# Fitting a nanobody around a tryptophan and its charged neighbors

How do you grip a large, oily ring when its neighbors carry charges? That is the problem posed by this site on a bacterial 4-fold beta flower domain-containing protein. A tryptophan sits in a loop alongside acidic residues, with lysines and a small polar helix nearby.

The target sequence: MGLYTKNGRPLQVVNDKIYSKSGKIVGRIKGKNVYGTDGAYVGTIVSERLLYRSTYSGRRSSSFTAGNRMGTSKANRVKSALWGDEPNIPD

The starting nanobody (VHH): QLQLVESGGGLVQAGGSLRLSCTASGSVKIMGWFRQGPGKEREFVAVIDVSSGLTYYVDSVKGRFTISRDNAKNTLYLQMNSLKSEDTAVYYCAAIRRLDGRSKDYWGKGTRVTVSS

Co-folded model of the target and the binder:
Amino acid sequence: MGLYTKNGRPLQVVNDKIYSKSGKIVGRIKGKNVYGTDGAYVGTIVSERLLYRSTYSGRRSSSFTAGNRMGTSKANRVKSALWGDEPNIPD
Amino acid sequence: QLQLVESGGGLVQAGGSLRLSCTASGSVKIMGWFRQGPGKEREFVAVIDVSSGLTYYVDSVKGRFTISRDNAKNTLYLQMNSLKSEDTAVYYCAAIRRLDGRSKDYWGKGTRVTVSS
Repeated sequence: MGLYTKNGRPLQVVNDKIYSKSGKIVGRIKGKNVYGTDGAYVGTIVSERLLYRSTYSGRRSSSFTAGNRMGTSKANRVKSALWGDEPNIPD
Repeated sequence: QLQLVESGGGLVQAGGSLRLSCTASGSVKIMGWFRQGPGKEREFVAVIDVSSGLTYYVDSVKGRFTISRDNAKNTLYLQMNSLKSEDTAVYYCAAIRRLDGRSKDYWGKGTRVTVSS
């Protein structure tokens, strides 16, 4: 069970934190949404995909600090047809 | 501002067919149909990714509804066959457009579909 972006880029989920394929911090999960270290909305999790949904784009959460971690060798998946766009994440 | 104009709603008997249309005033990345039945929340129905042609449907309409698009006319269609009373709803066209690195959802005003038994 893994998490991928709309376009199929792999992500890492560690507790409530999400990291990019290279291990850079993407954000923290709150409910169905993910918020970056500055508290800004990053995306919404639906069916194991992180999607940008503009309905939530103005939402914020508290800021936080997190270090980076080891990267992953997981391959990309095919693009999802689910409603939403590719989130802006570090690669 | 992107405009989405739906048409094709109406009254139809159960088991019948209806085709909805939606014309977009500009380029879009993703188009789809949502619906809101009496006393219900708006729900996803079907989506098409404009560039790839990939589609996705809610389970309750699979095999009965077909989403398609005429790229030259910038027009989205929903062919609805084997209609049931539970399909009664206001149907909304929706689109995602990306400009200047920002993604935004757009919604039509809706077209009413009533399925009678």

Residues are numbered sequentially along each chain, not by an antibody scheme. All structures and binding changes here come from computer prediction, not from lab measurements.

In the starting model, binder residues I30, F34, V47, A94, I96 and D105 surround the target's W83, while binder residues K29 and R98 form salt bridges with the target's D85. Every change is made to the binder. Each design is built on and compared with the current lead, initially the starting nanobody.

## K29S + I96K

Binder K29 pairs with target D85, and I96, in the binder's CDR3 loop, rests against target W83 and G84. Here's the takeaway for K29S + I96K: predicted binding deteriorates. No reliable bound arrangement emerges. Removing a salt bridge and putting a charge beside the ring could each be responsible.

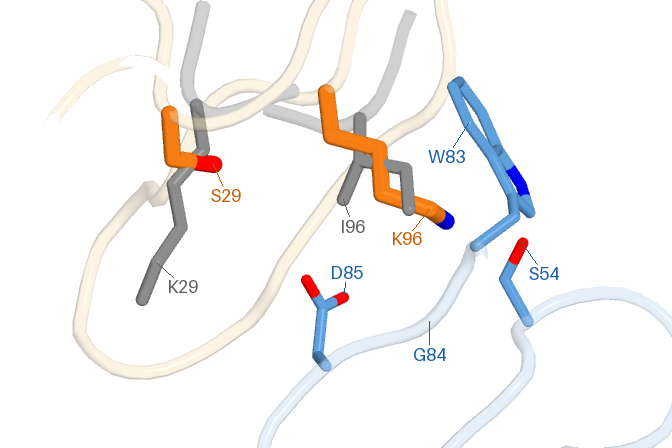
I96K and K29S near target S54, W83, G84 and D85, with old side chains in gray, new ones in orange and target residues in blue. Only one of the repeated predictions is pictured each time, with dashes for its possible hydrogen bonds; a bond that most other predictions lack is treated as absent in the text.

## S103K

The binder's S103 touches target Y52 and hydrogen bonds to target D85. Applied to the current lead, S103K is predicted to disfavor binding. The nanobody's placement becomes uncertain. Lysine might seem a natural partner for aspartate, but its long chain probably cannot reproduce serine's close fit.

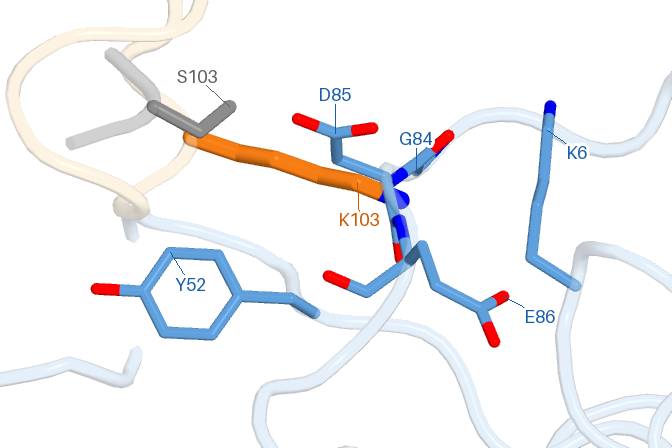
S103K overlaid on the earlier pose, near target Y52, D85 and E86.

## A95I

Binder A95 only grazes target W83. Introduced into this binder, A95I is a setback for predicted binding. The model finds no convincing complex. So faint an original contact explains little, though a bulky, branched residue may disturb the base of CDR3.

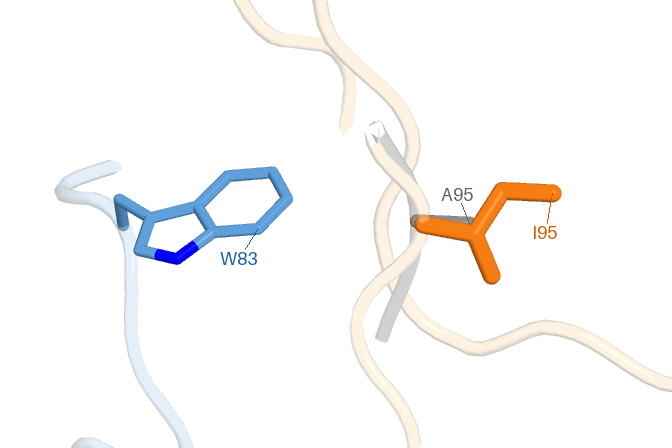
A95I overlaid on the earlier pose, beside target W83.

## A94I + I96E + R98H

Binder A94 and I96 lie against target W83, while binder R98 pairs with target D85. What A94I + I96E + R98H does, basically, is reduce predicted binding. The new contacts cannot be trusted. Crowding, an acid beside the ring and a weakened salt bridge are all plausible causes.

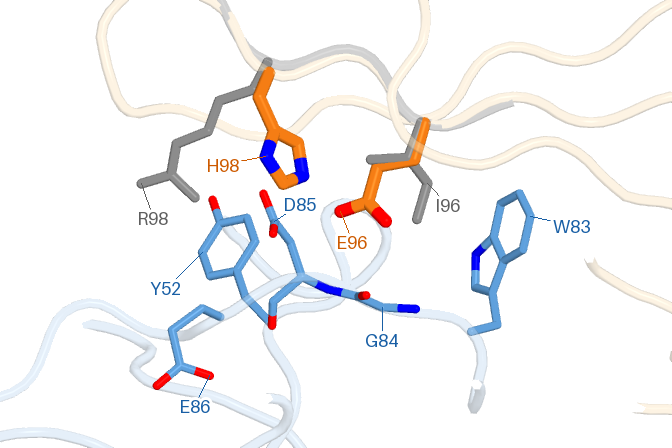
I96E and R98H on the earlier pose, near target W83, G84 and D85.

## G32T + I96D

Binder G32 skims target W83, and binder I96 covers both that residue and G84. Computationally, the binder carrying G32T + I96D binds less favorably than the current lead. It has no well-defined position on the target. Aspartate is likely a poor substitute for a nonpolar contact, although threonine's added bulk may also matter.

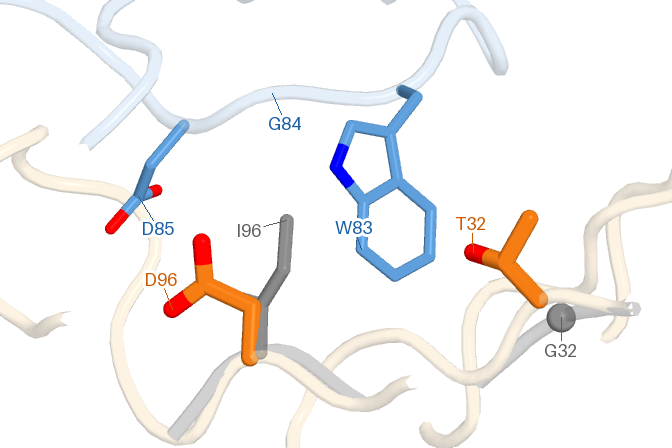
I96D and G32T on the earlier pose, with target W83, G84 and D85.

## S51K + A94D + S103T

Binder S51 brushes target K79, A94 meets target W83, and S103 contacts target Y52 and D85. The takeaway for S51K + A94D + S103T is that modelled binding deteriorates. How the partners meet is unresolved. Burying an acid against tryptophan could be costly, but the three changes cannot be separated here.

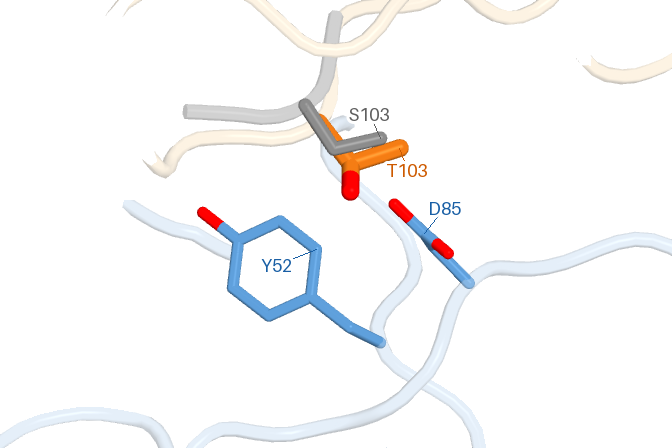
S103T overlaid on the earlier pose, beside target Y52 and D85.

## D105K

Binder D105 hydrogen bonds to S54 in the target's helix and leans on target W83. Applied to the current lead, D105K disfavors binding in the prediction. No dependable complex results. Reversing the charge removes a side-chain hydrogen bond acceptor and may bring repulsion from target R53.

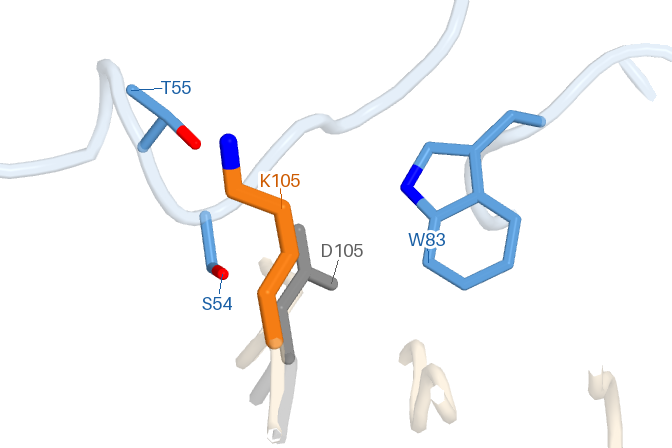
D105K on the earlier pose, near target S54, T55 and W83.

## D105E

The same binder aspartate, touching target S54 and W83, now becomes glutamate. Introduced into this binder, D105E is an improvement for predicted binding.

E105 stays in contact with target S54 and adds hydrogen bonds to target T55 and W83. Glutamate carries the same charge on a chain one carbon longer, and that reach probably lets it engage helix and ring together. This design becomes the current lead.

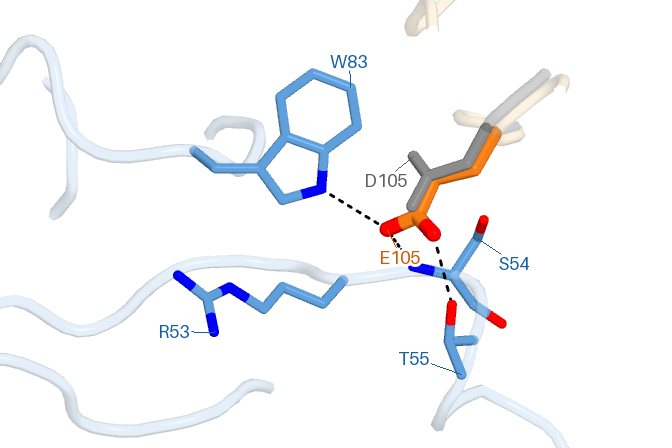
D105E with target R53, S54, T55 and W83.

## I30R + D49Y

Binder I30 sits against target W83, and binder D49 forms a salt bridge with target K79. What I30R + D49Y does is sharply reduce predicted binding. The docking is too uncertain to interpret. Giving up a nonpolar contact, a charge pair or both could explain the drop.

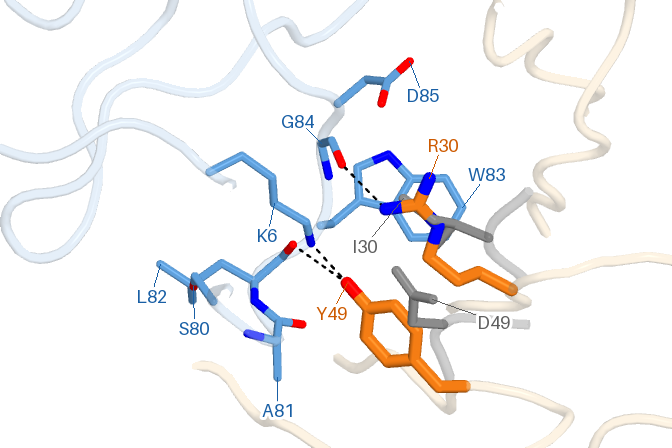
I30R and D49Y near target K6, A81, W83 and D85.

## K29S + I96R

In the current lead, K29 pairs with target D85, while I96 touches target W83, G84 and D85. Computationally, the binder carrying K29S + I96R binds far less favorably than that lead. It settles into no clear orientation. As with lysine earlier, a charge at 96 may suit the ring poorly, though the lost K29 salt bridge again clouds the comparison.

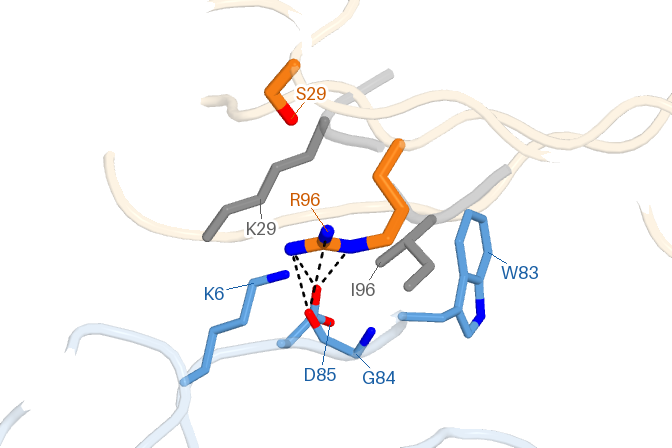
I96R and K29S near target K6, W83, G84 and D85.

## D49Y

This design replaces only binder D49, the partner of target K79. Here's the takeaway for D49Y: predicted binding deteriorates badly. There is no trustworthy view of the tyrosine's contacts. In this setting, it apparently fails to make up for the salt bridge, which could also account for the result of I30R + D49Y.

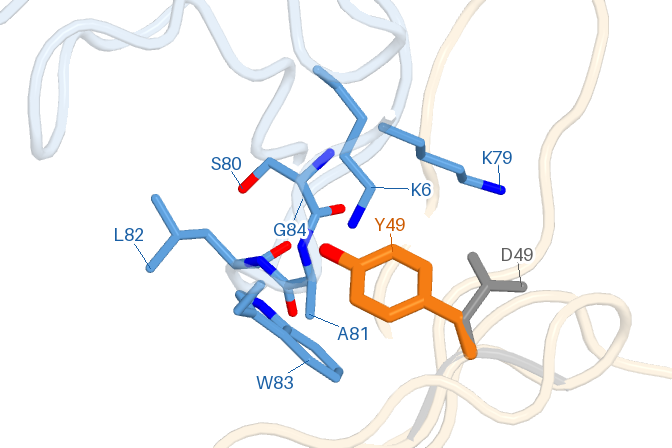
D49Y overlaid on the earlier pose, near target K6, K79 and A81.

## D49R + I96Y + S103G

Binder D49 pairs with target K79, I96 lies along the target's W83 loop, and S103 hydrogen bonds to target D85. Applied to the current lead, D49R + I96Y + S103G strongly disfavors modelled binding. The interface is left undefined. A reversed charge, a bulky ring and a missing hydroxyl are all suspects.

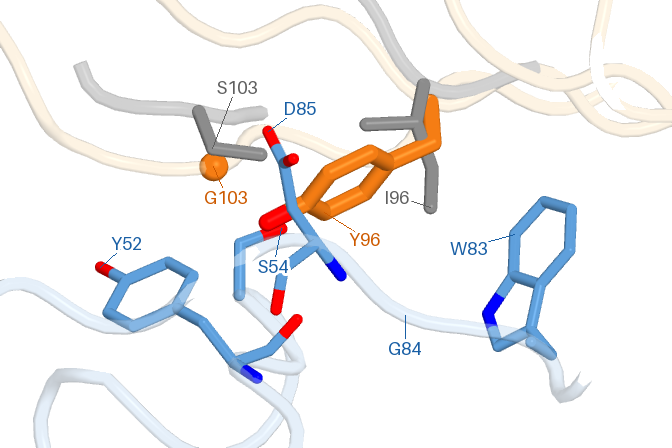
I96Y and S103G on the earlier pose, with target Y52, W83 and D85.

## D49Y + I96M

Tyrosine again replaces the binder aspartate that pairs with target K79, while methionine replaces the isoleucine against target W83, G84 and D85. Introduced into this binder, D49Y + I96M is a large improvement for predicted binding.

Y49 hydrogen bonds to target K6 and the backbone of target A81, and also rests against that alanine. M96 keeps contact with target W83 and G84. Elsewhere, binder F44 meets target W83, binder R102 meets target Y52, and binder E41 forms a salt bridge with target K32. Binder K29 lets go of target D85, and binder R98 loses a hydrogen bond to the backbone of target E86.

Since D49Y alone fares so poorly, I96M makes the difference in its presence. Unbranched, flexible methionine may let the interface shift until tyrosine fits, although I96M is not tested by itself. Both changes join D105E in the current lead.

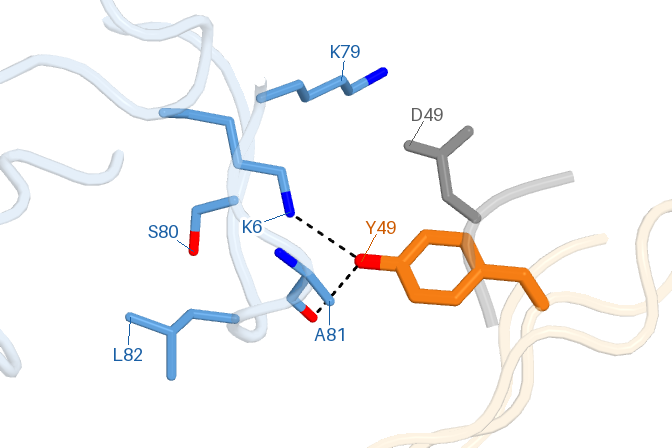
D49Y with target K6, K79, S80, A81 and L82.

## K29S + I30R + L99I

Binder K29 and L99 have no consistent target contact in this lead, whereas I30 touches target W83. What K29S + I30R + L99I does, basically, is boost predicted binding.

R30 forms a salt bridge with target D85 and hydrogen bonds to the backbone of target G84, despite lying near the like charge of target K6. Binder E105 also gains a salt bridge with target R53. S29 and I99 make no lasting contacts, so arginine is the likeliest contributor, but its effect is not isolated. All three changes carry forward.

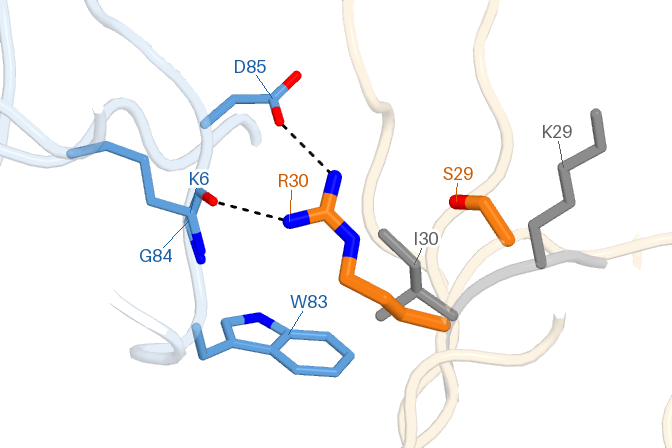
I30R and K29S with target K6, W83, G84 and D85.

## S103T

Binder S103 hydrogen bonds to target D85 through both backbone and side chain. Computationally, the binder carrying S103T binds much less favorably than the current lead. The model cannot place it with assurance. Threonine keeps the hydroxyl, so its extra methyl group probably crowds the site or turns that hydroxyl away.

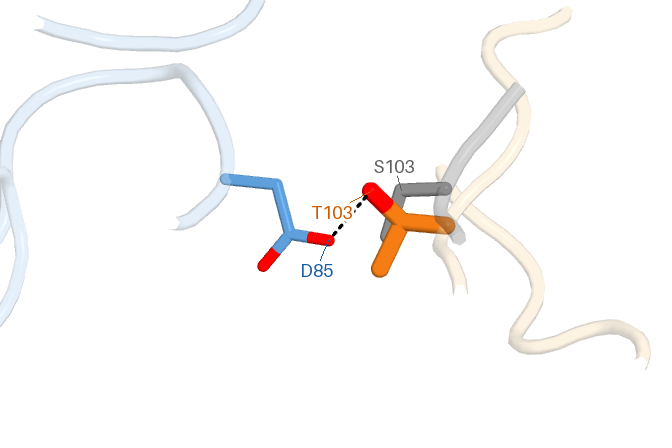
S103T beside target D85.

## G32V + R102F + E105N

Binder G32 lightly touches target W83, R102 contacts target Y52 and the E86 backbone, and E105 links target R53, S54, T55 and W83. The takeaway for G32V + R102F + E105N is that expected binding deteriorates steeply. No credible interface remains. Losing glutamate's charge and reach is one plausible cause, though either other change could contribute.

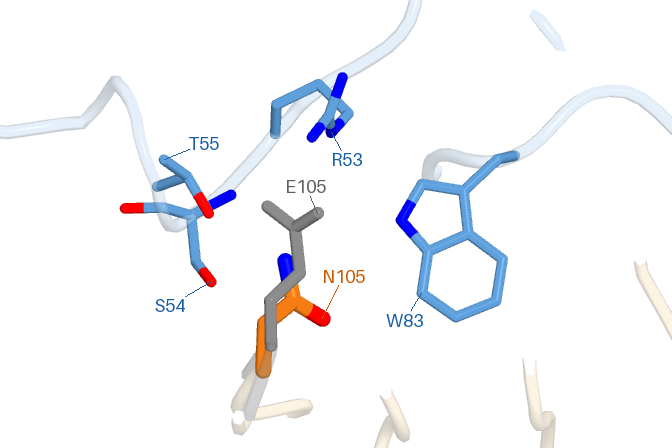
E105N on the earlier pose, near target R53, S54, T55 and W83.

## M96K

Binder M96 nestles against target W83 and G84. Applied to the current lead, M96K heavily disfavors predicted binding. The bound geometry becomes unreliable. Both side chains are long and flexible, which points to the cost of burying a charge and fits the earlier designs with charged residues at 96.

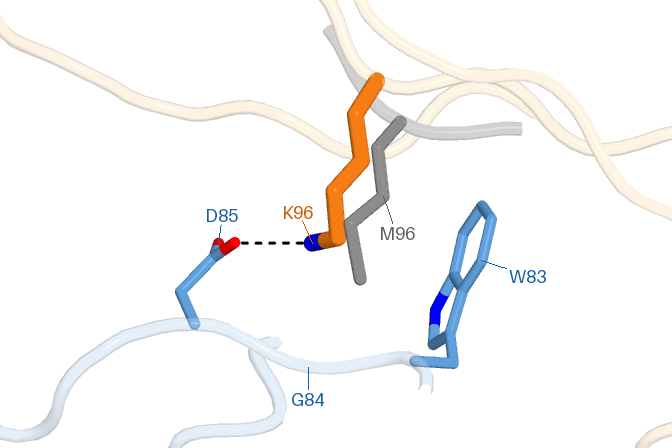
M96K with target W83, G84 and D85.

## M31V + R102S + S103K

Binder M31 scarcely reaches target W83, R102 contacts target Y52 and E86, and S103 bonds to target D85. Introduced into this binder, M31V + R102S + S103K is a major setback for modelled binding. Its contacts are uncertain. S103K is unfavorable alone in the starting design, and shortening R102 may add to the damage.

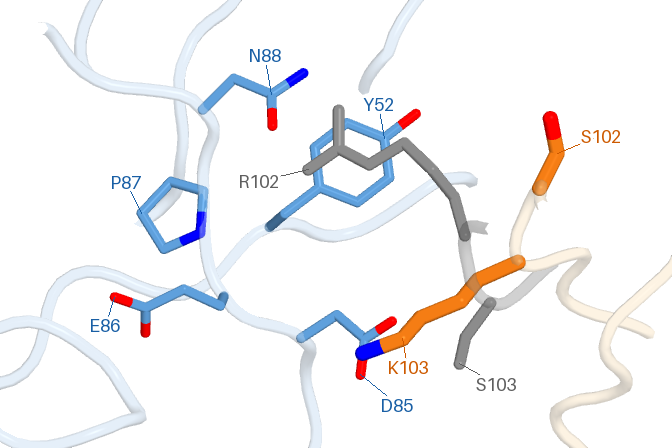
S103K and R102S on the earlier pose, near target Y52, D85 and E86.

## R98T

Binder R98 forms a salt bridge with target D85. What R98T does is greatly reduce predicted binding. T98 makes no sustained target contact, and binder E105 loses its salt bridge with target R53 while gaining a hydrogen bond to target S54. This suggests that R98 helps position CDR3 as well as pairing with the acid.

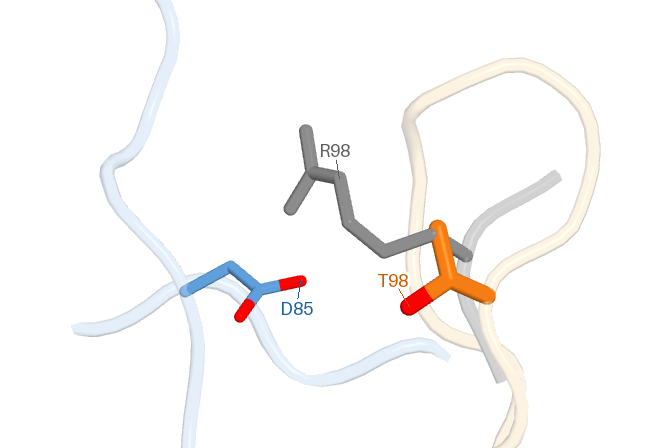
R98T beside target D85.

## What this target wants from a binder

The best design overall carries K29S + I30R + D49Y + I96M + L99I + D105E. Its interface is modelled with confidence, and its predicted binding is far better than that of the starting nanobody.

Its sequence: QLQLVESGGGLVQAGGSLRLSCTASGSVSRMGWFRQGPGKEREFVAVIYVSSGLTYYVDSVKGRFTISRDNAKNTLYLQMNSLKSEDTAVYYCAAMRRIDGRSKEYWGKGTRVTVSS

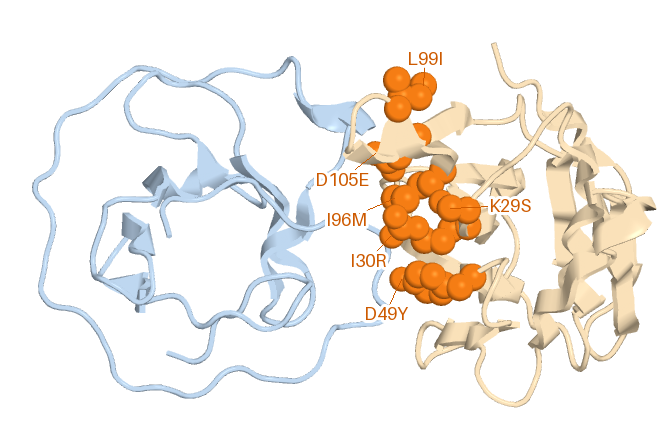
The whole final complex, with the target in pale blue, the binder in pale orange and side chains that differ from the start as orange spheres.

The predictions favor a nonpolar pocket for target W83, built from binder F34, F44, V47, A94 and M96. Methionine at 96 works together with tyrosine at 49, which reaches target K6 and A81, while binder Y56 covers target A81 and L82.

Around that pocket, they favor polar side chains of particular lengths. Target D85 takes arginines at binder positions 30 and 98, plus a small serine at 103. Binder R102 contacts target Y52 and E86. Glutamate at binder position 105 ties target R53, S54 and T55 to W83, with binder W107 also bonding to target T55.

The predictions argue against a charge at binder position 96, isoleucine at 95, a larger residue at 103, lysine at 105 and the loss of arginine at 98. They also make the case for judging changes in context: tyrosine at 49 is disfavored with isoleucine at 96, yet strongly favored as a pair with methionine.